An arginine on one of the target's helices borders this site, beside a hydrophobic patch between that helix and a strand. The target is regulator of G-protein signalling 3, isoform 1, possibly a single domain of it, and the binder is a nanobody. All structures and binding effects here come from prediction, not from laboratory testing.

Target sequence: SMRYRQITIPRGKDGFGFTICCDSPVRVQAVDSGGPAERAGLQQLDTVLQLNERPVEHWKCVELAHEIRSCPSEIILLVWRMVPQVKPGPD

Starting nanobody: QVQLQESGGGLVQPGGSLRLSCAASGFTISDFATGWFRQAPGKEREFVAASSSNGGSTNYADSVKGRFTISTDNAKNTVYLQMNSLNSGDTAVYYCAAALSFSFRIDVEEYYNYWGQGTQVTVSS

Predicted structure:
């Protein structure tokens, strides 16, 4: 299964609709039900690797937050996602 | 390192007022959504008030609306909760919290990753 996802999130009336935590790299803490991030496919625990095609995995979390807030219409995130295995493959 | 420290709690008579303060260190408060939660004895912690980053919107629990006001002094890097018309139902430990959020829905406890240690407010007749 795919481990990396590119997710384009439009800015809605109430923002992009997600919350990050200051892990290194930054990780998605929460995604608003019914919000722009959820509709775009962002998921809790996604690790943020790029913002608008710029590598951000070593950025401080507040710097990333400031840059996200400055984007007027949409953001493009490259995230790393651990895909849970429903059952292990054959040994 | 991000730290939050509450102060201003204490004993107050019904109908009285208190202002709680939450001093932030290790970050600039305007970059974060900030909120106040409270926990009364024997009850789960509940939402009180929150402000989006840069103060774009505020939310209040129905039980405090019109009586409590959340505000921020960016020069002092401090969040306040002005509590007026206090009653016995307001007795609780009050916690300040912060989150890096790009959402209006900042009334959910699980969104907050930074918490103070709490300050006791007691309203007694």
């Amino acid at each position: 299964s795919m481990r990396y996802r590119q997710i384009t999130i439009p800015r809605g009336k109430d923002g992009f609709g997600f919350t990050i935590c200051c892990d290194s790299p930054v990780r998605v803490q929460a995604v608003d039900s019914g919000g722009p991030a959820e509709r775009a496919g962002l998921q809790q625990l996604d690790t943020v690797l790029q913002l608008n095609e710029r590598p951000v995995e070593h950025w401080k979390c507040v710097e990333l937050a400031h840059e996200i807030r400055s984007c007027p219409s949409e953001i493009i995130l490259l995230v790393w996602r651990m895909v849970p295995q429903v059952k292990p493959g054959p040994d | 390192q991000v730290q939050l420290q509450e102060s201003g709690g204490g004993l107050v008579q019904p109908g009285g007022s208190l202002r709680l303060s939450c001093a932030a260190s290790g970050f600039t408060i305007s970059d974060f959504a900030t909120g106040w939660f409270r926990q009364a004895p024997g009850k789960e912690r509940e939402f009180v008030a929150a402000s989006s980053s840069n103060g774009g919107s505020t939310n209040y629990a129905d039980s405090v609306k019109g009586r409590f006001t959340i505000s921020t002094d960016n020069a002092k890097n401090t969040v306040y909760l002005q509590m007026n018309s206090l009653n016995s139902g307001d007795t609780a430990v009050y916690y300040c919290a912060a989150a890096l959020s790009f959402s209006f829905r900042i009334d959910v406890e699980e969104y907050y990753n930074y918490w103070g240690q709490g300050t006791q407010v007691t309203v007694s007749s």

Numbering is sequential along each chain, not by an antibody scheme. The binder's CDR3 makes most of the contacts, with Leu100 and Phe102 pairing backbone to backbone with the target strand. Every edit is to the binder, and each trial is compared with the baseline, the best design so far.

Trial 1 changes Ser103 to Gly and Tyr111 to Glu in CDR3. Both original residues hydrogen-bond to target Asp32; the serine also rests on target Gly17, the tyrosine on Ala30. Predicted binding is reduced. Gly103 makes only glancing contact, and Glu111 bonds to target Thr19 but brings negative charge near Asp32. Lost bonds and repulsion could both contribute.

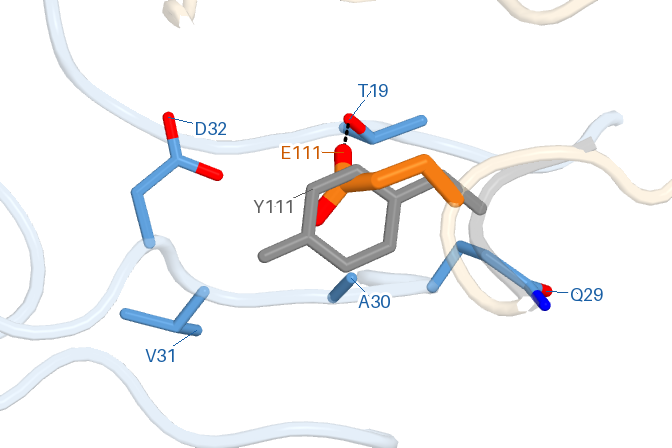
Tyr111 to Glu near target Thr19, Ala30 and Asp32, with the old side chain gray, the new one orange and target residues blue. Each close-up shows one of several predicted models, with close polar atoms joined by dashes; some don't hold up in repeat predictions, and the text doesn't count them.

Trial 2 makes the CDR2 edit Ser53 to Tyr, replacing a hydrogen-bond partner of target Arg69. The variant comes out ahead in the prediction and becomes the baseline. The ring lies against Arg69, and binder Ser101 gains a backbone bond to that arginine. Broader contact with its long side chain probably helps.

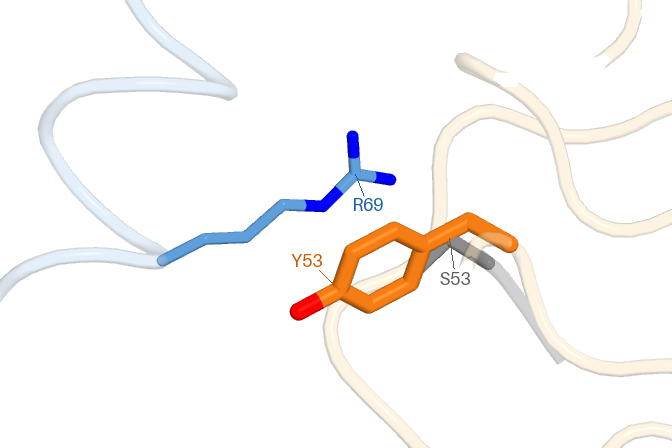
Ser53 to Tyr beside target Arg69.

Trial 3 combines Tyr53 to Trp with Phe102 to Tyr. Tyr53 leans on target Arg69, while Phe102 nestles among target Phe16, Phe18, Ile20, Ala65, Ile68 and Arg69. Computed binding goes down sharply. No reliable pose emerges, and either enlargement could be responsible.

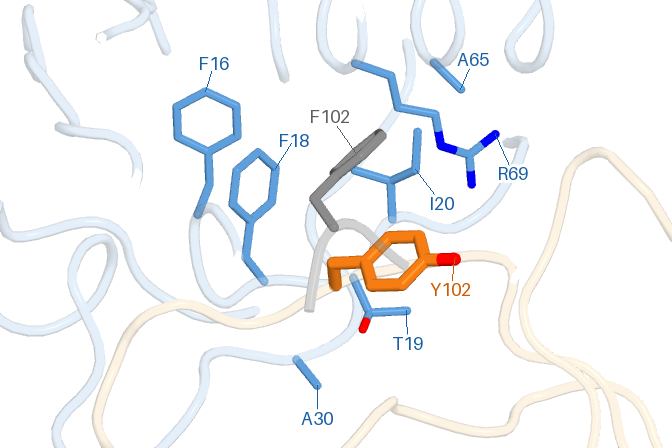
Phe102 to Tyr, laid onto the earlier pose, among target Phe18, Ile20, Ala65 and Arg69.

Trial 4 tests Phe102 to Tyr alone in that hydrophobic pocket. It is far inferior by the score, again without a dependable pose. The added hydroxyl probably lacks room or a polar partner. This edit suffices to explain trial 3, leaving Trp53 unjudged.

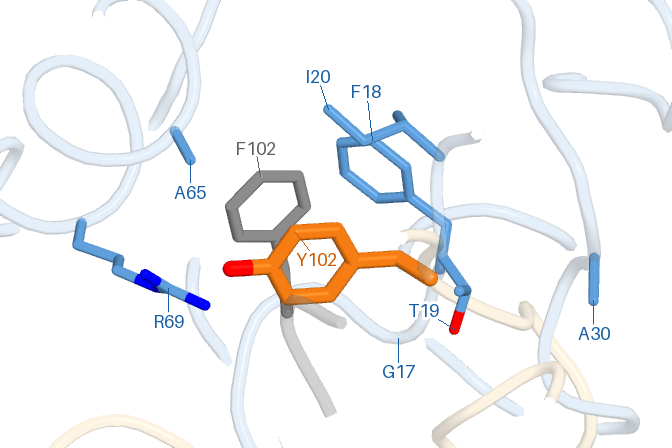
Phe102 to Tyr, laid onto the earlier pose, near target Phe18, Thr19, Ile20 and Ala65.

Trial 5 changes Ser103 to Pro where the serine touches target Gly17 and bonds to Asp32. Predicted binding is greatly reduced, and the binder's placement becomes uncertain. Proline has no hydroxyl and restricts the backbone, which may disturb the neighbouring strand pairing.

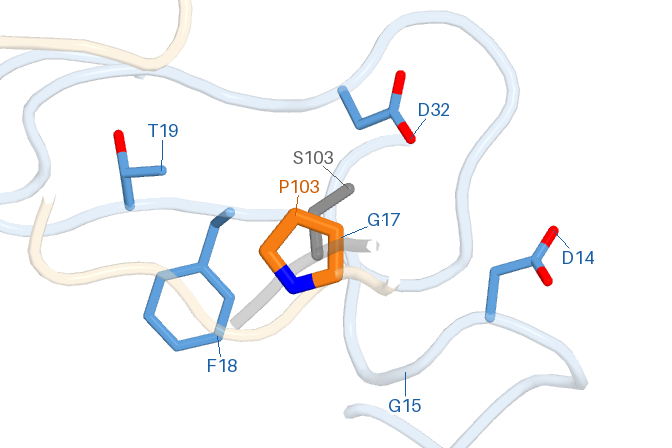
Ser103 to Pro near target Gly17, Phe18 and Asp32.

In trial 6 the edit is Tyr114 to Asp, at a CDR3 position that only grazes target Cys22. The variant comes out far behind in the prediction. Asp114 holds no lasting contact, and the binder shifts, losing the contacts of its Asp31 and Tyr53 with target Arg69. The tyrosine's slight contact does not explain this; it may support the loop's shape.

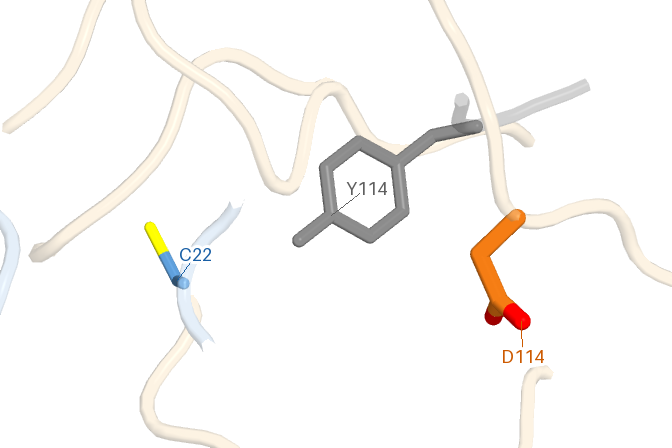
Tyr114 to Asp near target Cys22.

Trial 7 returns to the pocket between target strand and helix with Phe102 to Gln. Computed binding goes down. Glutamine keeps the backbone bonds but loses side-chain packing with target Phe16, Ile20 and Arg69, suggesting that a slim polar chain fills the space poorly.

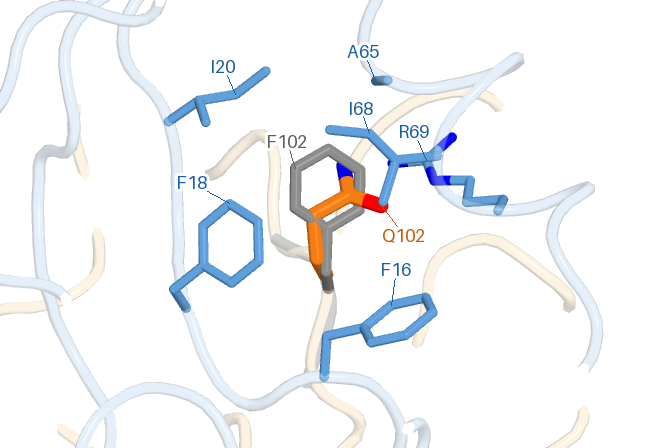
Phe102 to Gln among target Phe16, Phe18, Ile20 and Ile68.

Trial 8 pairs Arg105 to His with Tyr111 to Leu. In the baseline, this CDR3 arginine forms a salt bridge with target Asp14, and the tyrosine contacts target Ala30 and bonds to Asp32. The pair is far inferior by the score. His105 bonds to Asp32, Leu111 touches target Gln29, and the binder moves, losing contacts with target Arg69. Either lost polar anchor might account for the shift.

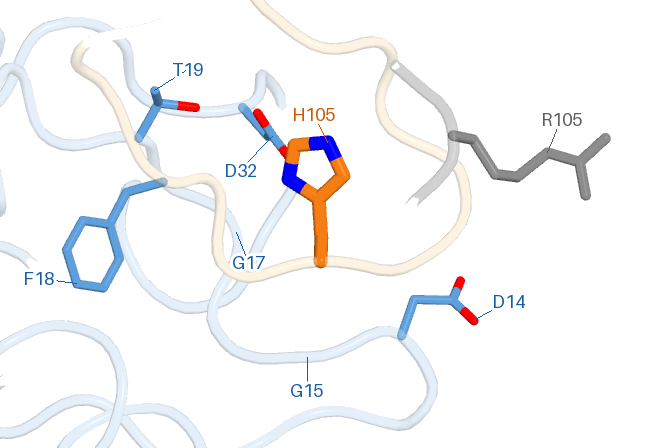
Arg105 to His near target Asp14, Gly17 and Asp32, with the old binder laid onto the new pose.

Trial 9 makes the edits Tyr53 to Met and Glu110 to Gly. The tyrosine rests on target Arg69, and the CDR3 glutamate brushes target Gln29 and Ala30. This variant comes out behind in the prediction. Met53 still touches Arg69 and Gly110 bonds to Gln29 through its backbone, but binder Ser101 loses its bond to Arg69. Added flexibility at either position may be the cost.

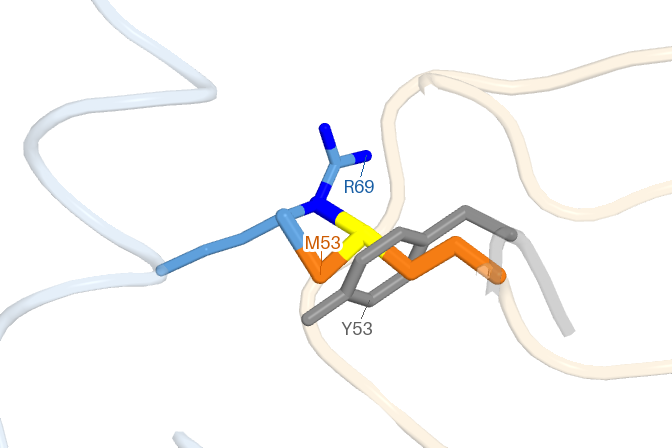
Tyr53 to Met beside target Arg69.

Trial 10 tries Ser103 to Arg, next to target Gly17 and the serine's bonding partner Asp32. Computed binding goes down steeply, leaving no trustworthy pose. Although the charge complements Asp32, arginine is probably too large for this spot.

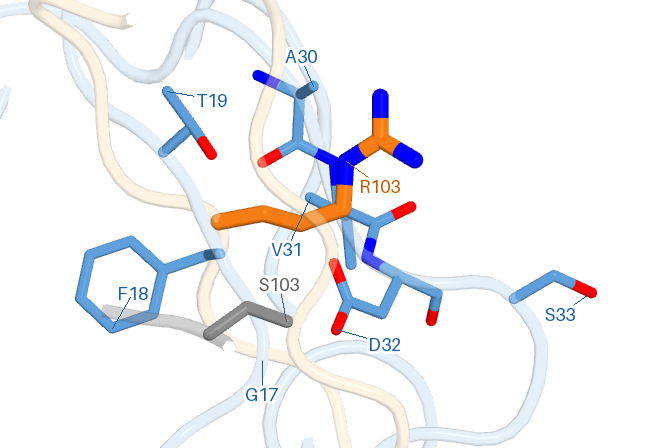
Ser103 to Arg, laid onto the earlier pose, near target Gly17, Thr19 and Asp32.

Trial 11 joins Ser101 to Ala with Glu110 to Arg. The serine touches and bonds to target Thr19, with a backbone bond to Arg69; the glutamate skims target Gln29 and Ala30. Predicted binding is improved, and both edits enter the baseline. Ala101 gives up Thr19, which now bonds to the backbone of binder Tyr111. Arg110 bonds to target Gln29 and the Val31 backbone. CDR3 may sit more snugly, but neither edit can be credited alone.

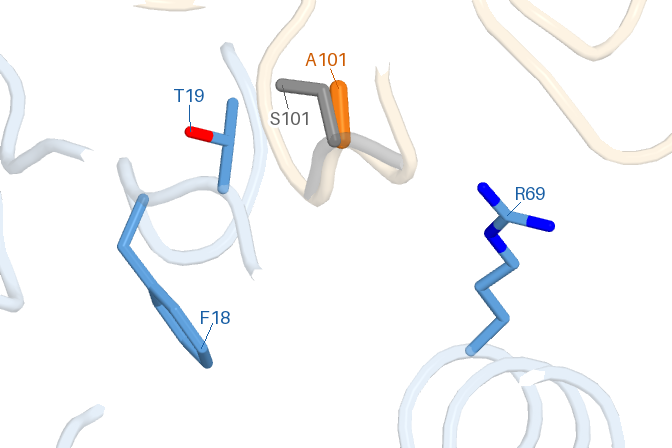
Ser101 to Ala near target Phe18, Thr19 and Arg69.

Trial 12 changes Phe102 to Asn, removing the ring from the target's hydrophobic pocket. Predicted binding is much reduced. Asparagine keeps the backbone pairing and bonds to target Arg69, but packs only against Ile68, while binder Tyr111 loses its bonds to target Thr19 and Asp32. A polar bond apparently cannot make up for an underfilled pocket.

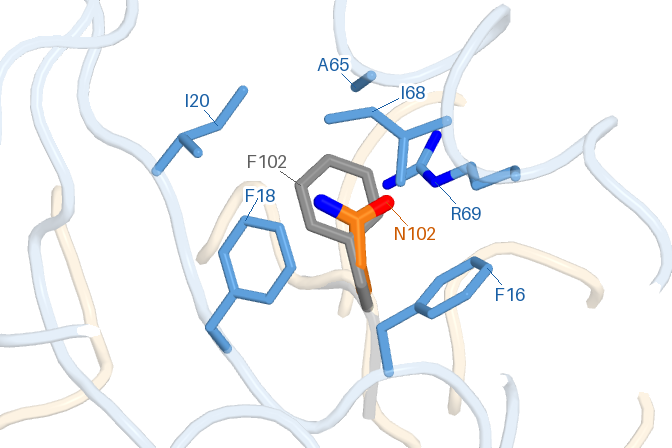
Phe102 to Asn among target Phe18, Ile20, Ile68 and Arg69.

Trial 13 makes the CDR3 edit Asn113 to Met, where the asparagine touches target Cys21 and Gln29. It is superior by the score and is carried forward. Methionine lies across target Cys21 and Cys22. A nonpolar chain likely suits these cysteines, enough to offset the bonds that binder Ala101 and Tyr114 lose.

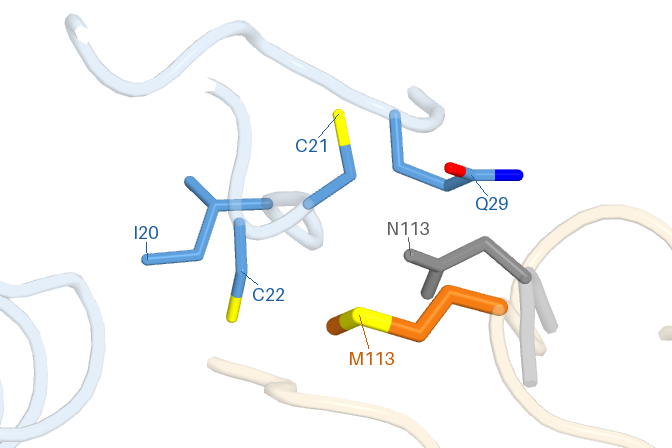
Asn113 to Met near target Cys21, Cys22 and Gln29.

Trial 14 couples Ser103 to Thr with Tyr111 to Leu. Both original residues bond to target Asp32; the serine also touches target Gly17, and the tyrosine covers Thr19 and Ala30. The pair falls far behind in the prediction, with no settled pose. Leucine cannot reproduce the tyrosine's hydroxyl bond, a plausible cause, though it is not isolated.

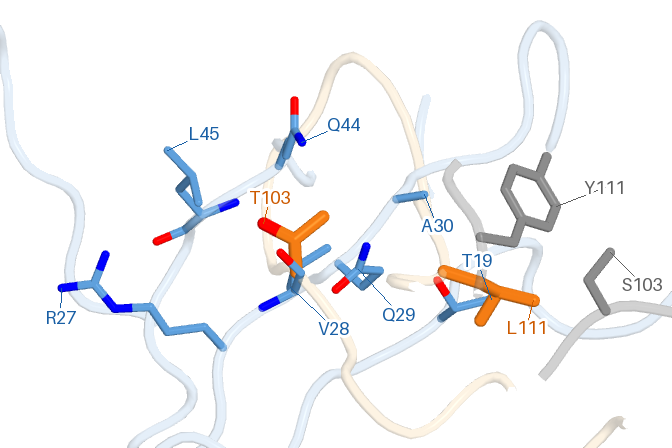
Ser103 to Thr and Tyr111 to Leu, laid onto the earlier pose, with target Thr19, Gln29 and Ala30.

Trial 15 changes Ala33 to Ser in CDR1, where the alanine has no persistent target contact. Predicted binding is essentially unchanged, and the baseline stays. Serine makes no lasting contact either, which probably explains the tie.

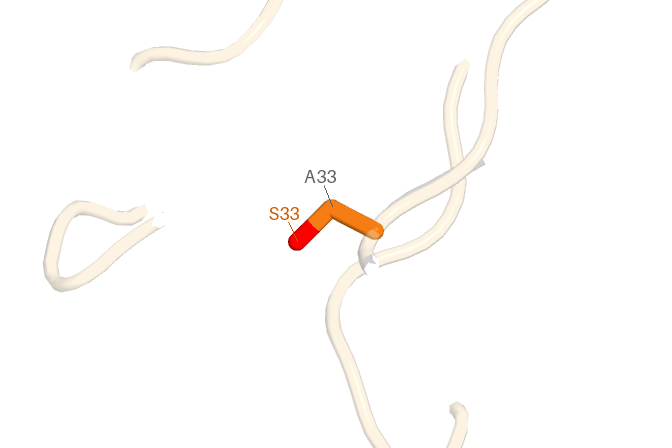
Binder Ala33 to Ser, with no target residue close enough to draw.

Trial 16 tests Tyr53 to Asp, replacing the ring against target Arg69. The two are about level by the score, so tyrosine remains. Aspartate both packs against Arg69 and forms a salt bridge, suggesting that charge pairing can stand in for the ring.

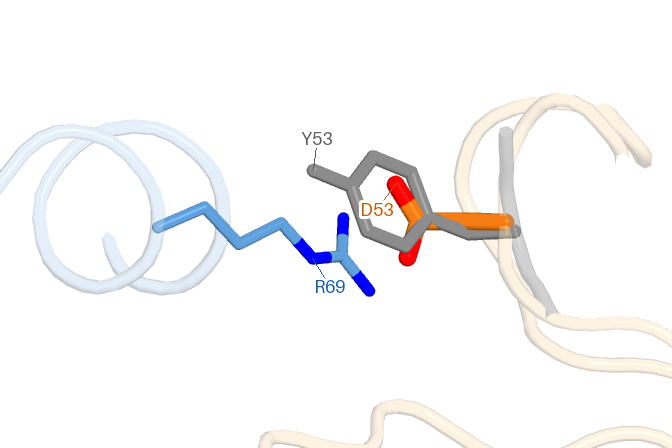
Tyr53 to Asp beside target Arg69.

In trial 17 the edit is Arg110 to Trp. The arginine bonds to target Gln29 through its backbone and to the Val31 backbone through its side chain. Computed binding holds roughly steady, and arginine is kept. Tryptophan retains only the Gln29 bond, so the positive charge and the Val31 bond appear dispensable.

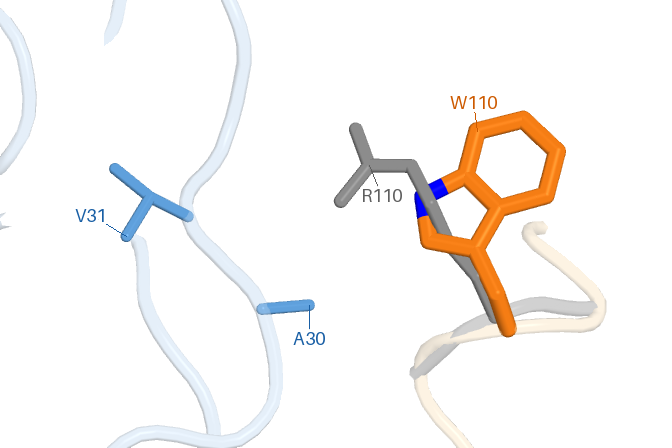
Arg110 to Trp near target Ala30 and Val31.

Trial 18 combines Ser103 to Thr with Phe104 to Lys. The serine contacts target Gly17 and Asp32, and the phenylalanine rests on target Asp14, bonding backbone to backbone. Computed binding goes up, and both edits are kept. Thr103 preserves the Asp32 bond and adds packing there. Lys104 keeps the Asp14 contacts and may suit that acidic loop, though no salt bridge appears. Their contributions cannot be separated, but threonine's fit here points to Leu111 as the likelier problem in trial 14.

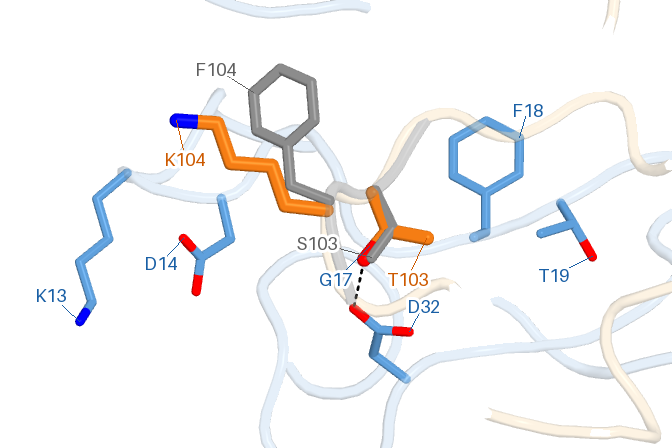
Ser103 to Thr and Phe104 to Lys near target Asp14, Gly17 and Asp32.

The trial 18 design is the best overall, far ahead of the start in the prediction and with a confidently modelled interface. Its changes are Tyr53, Ala101, Thr103, Lys104, Arg110 and Met113.

Final nanobody: QVQLQESGGGLVQPGGSLRLSCAASGFTISDFATGWFRQAPGKEREFVAASSYNGGSTNYADSVKGRFTISTDNAKNTVYLQMNSLNSGDTAVYYCAAALAFTKRIDVERYYMYWGQGTQVTVSS

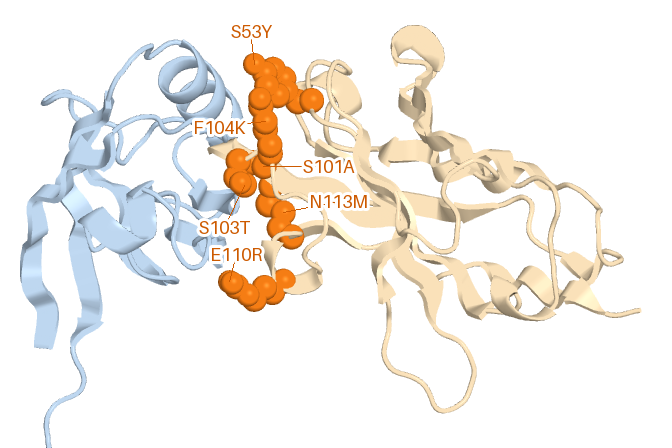
The final complex, target pale blue and binder pale orange, with side chains that differ from the start as orange spheres.

The predictions favor a CDR3 that pairs with the target backbone from Phe16 to Ile20, with Leu100 against the helix and Phe102 filling the hydrophobic pocket. Around target Asp32, they favor a small hydroxyl side chain at binder position 103, along with Tyr111 and Arg105, although those two are only ever edited alongside other positions. Target Arg69 is served about equally by tyrosine or aspartate at binder position 53, and the target's cysteines by methionine at 113. Binder position 110 accepts arginine or tryptophan, and lysine fits at 104 alongside Thr103. The predictions argue against tyrosine or polar amides at 102, proline or arginine at 103, and aspartate at 114, and every tested combination that removes Tyr111 fares worse.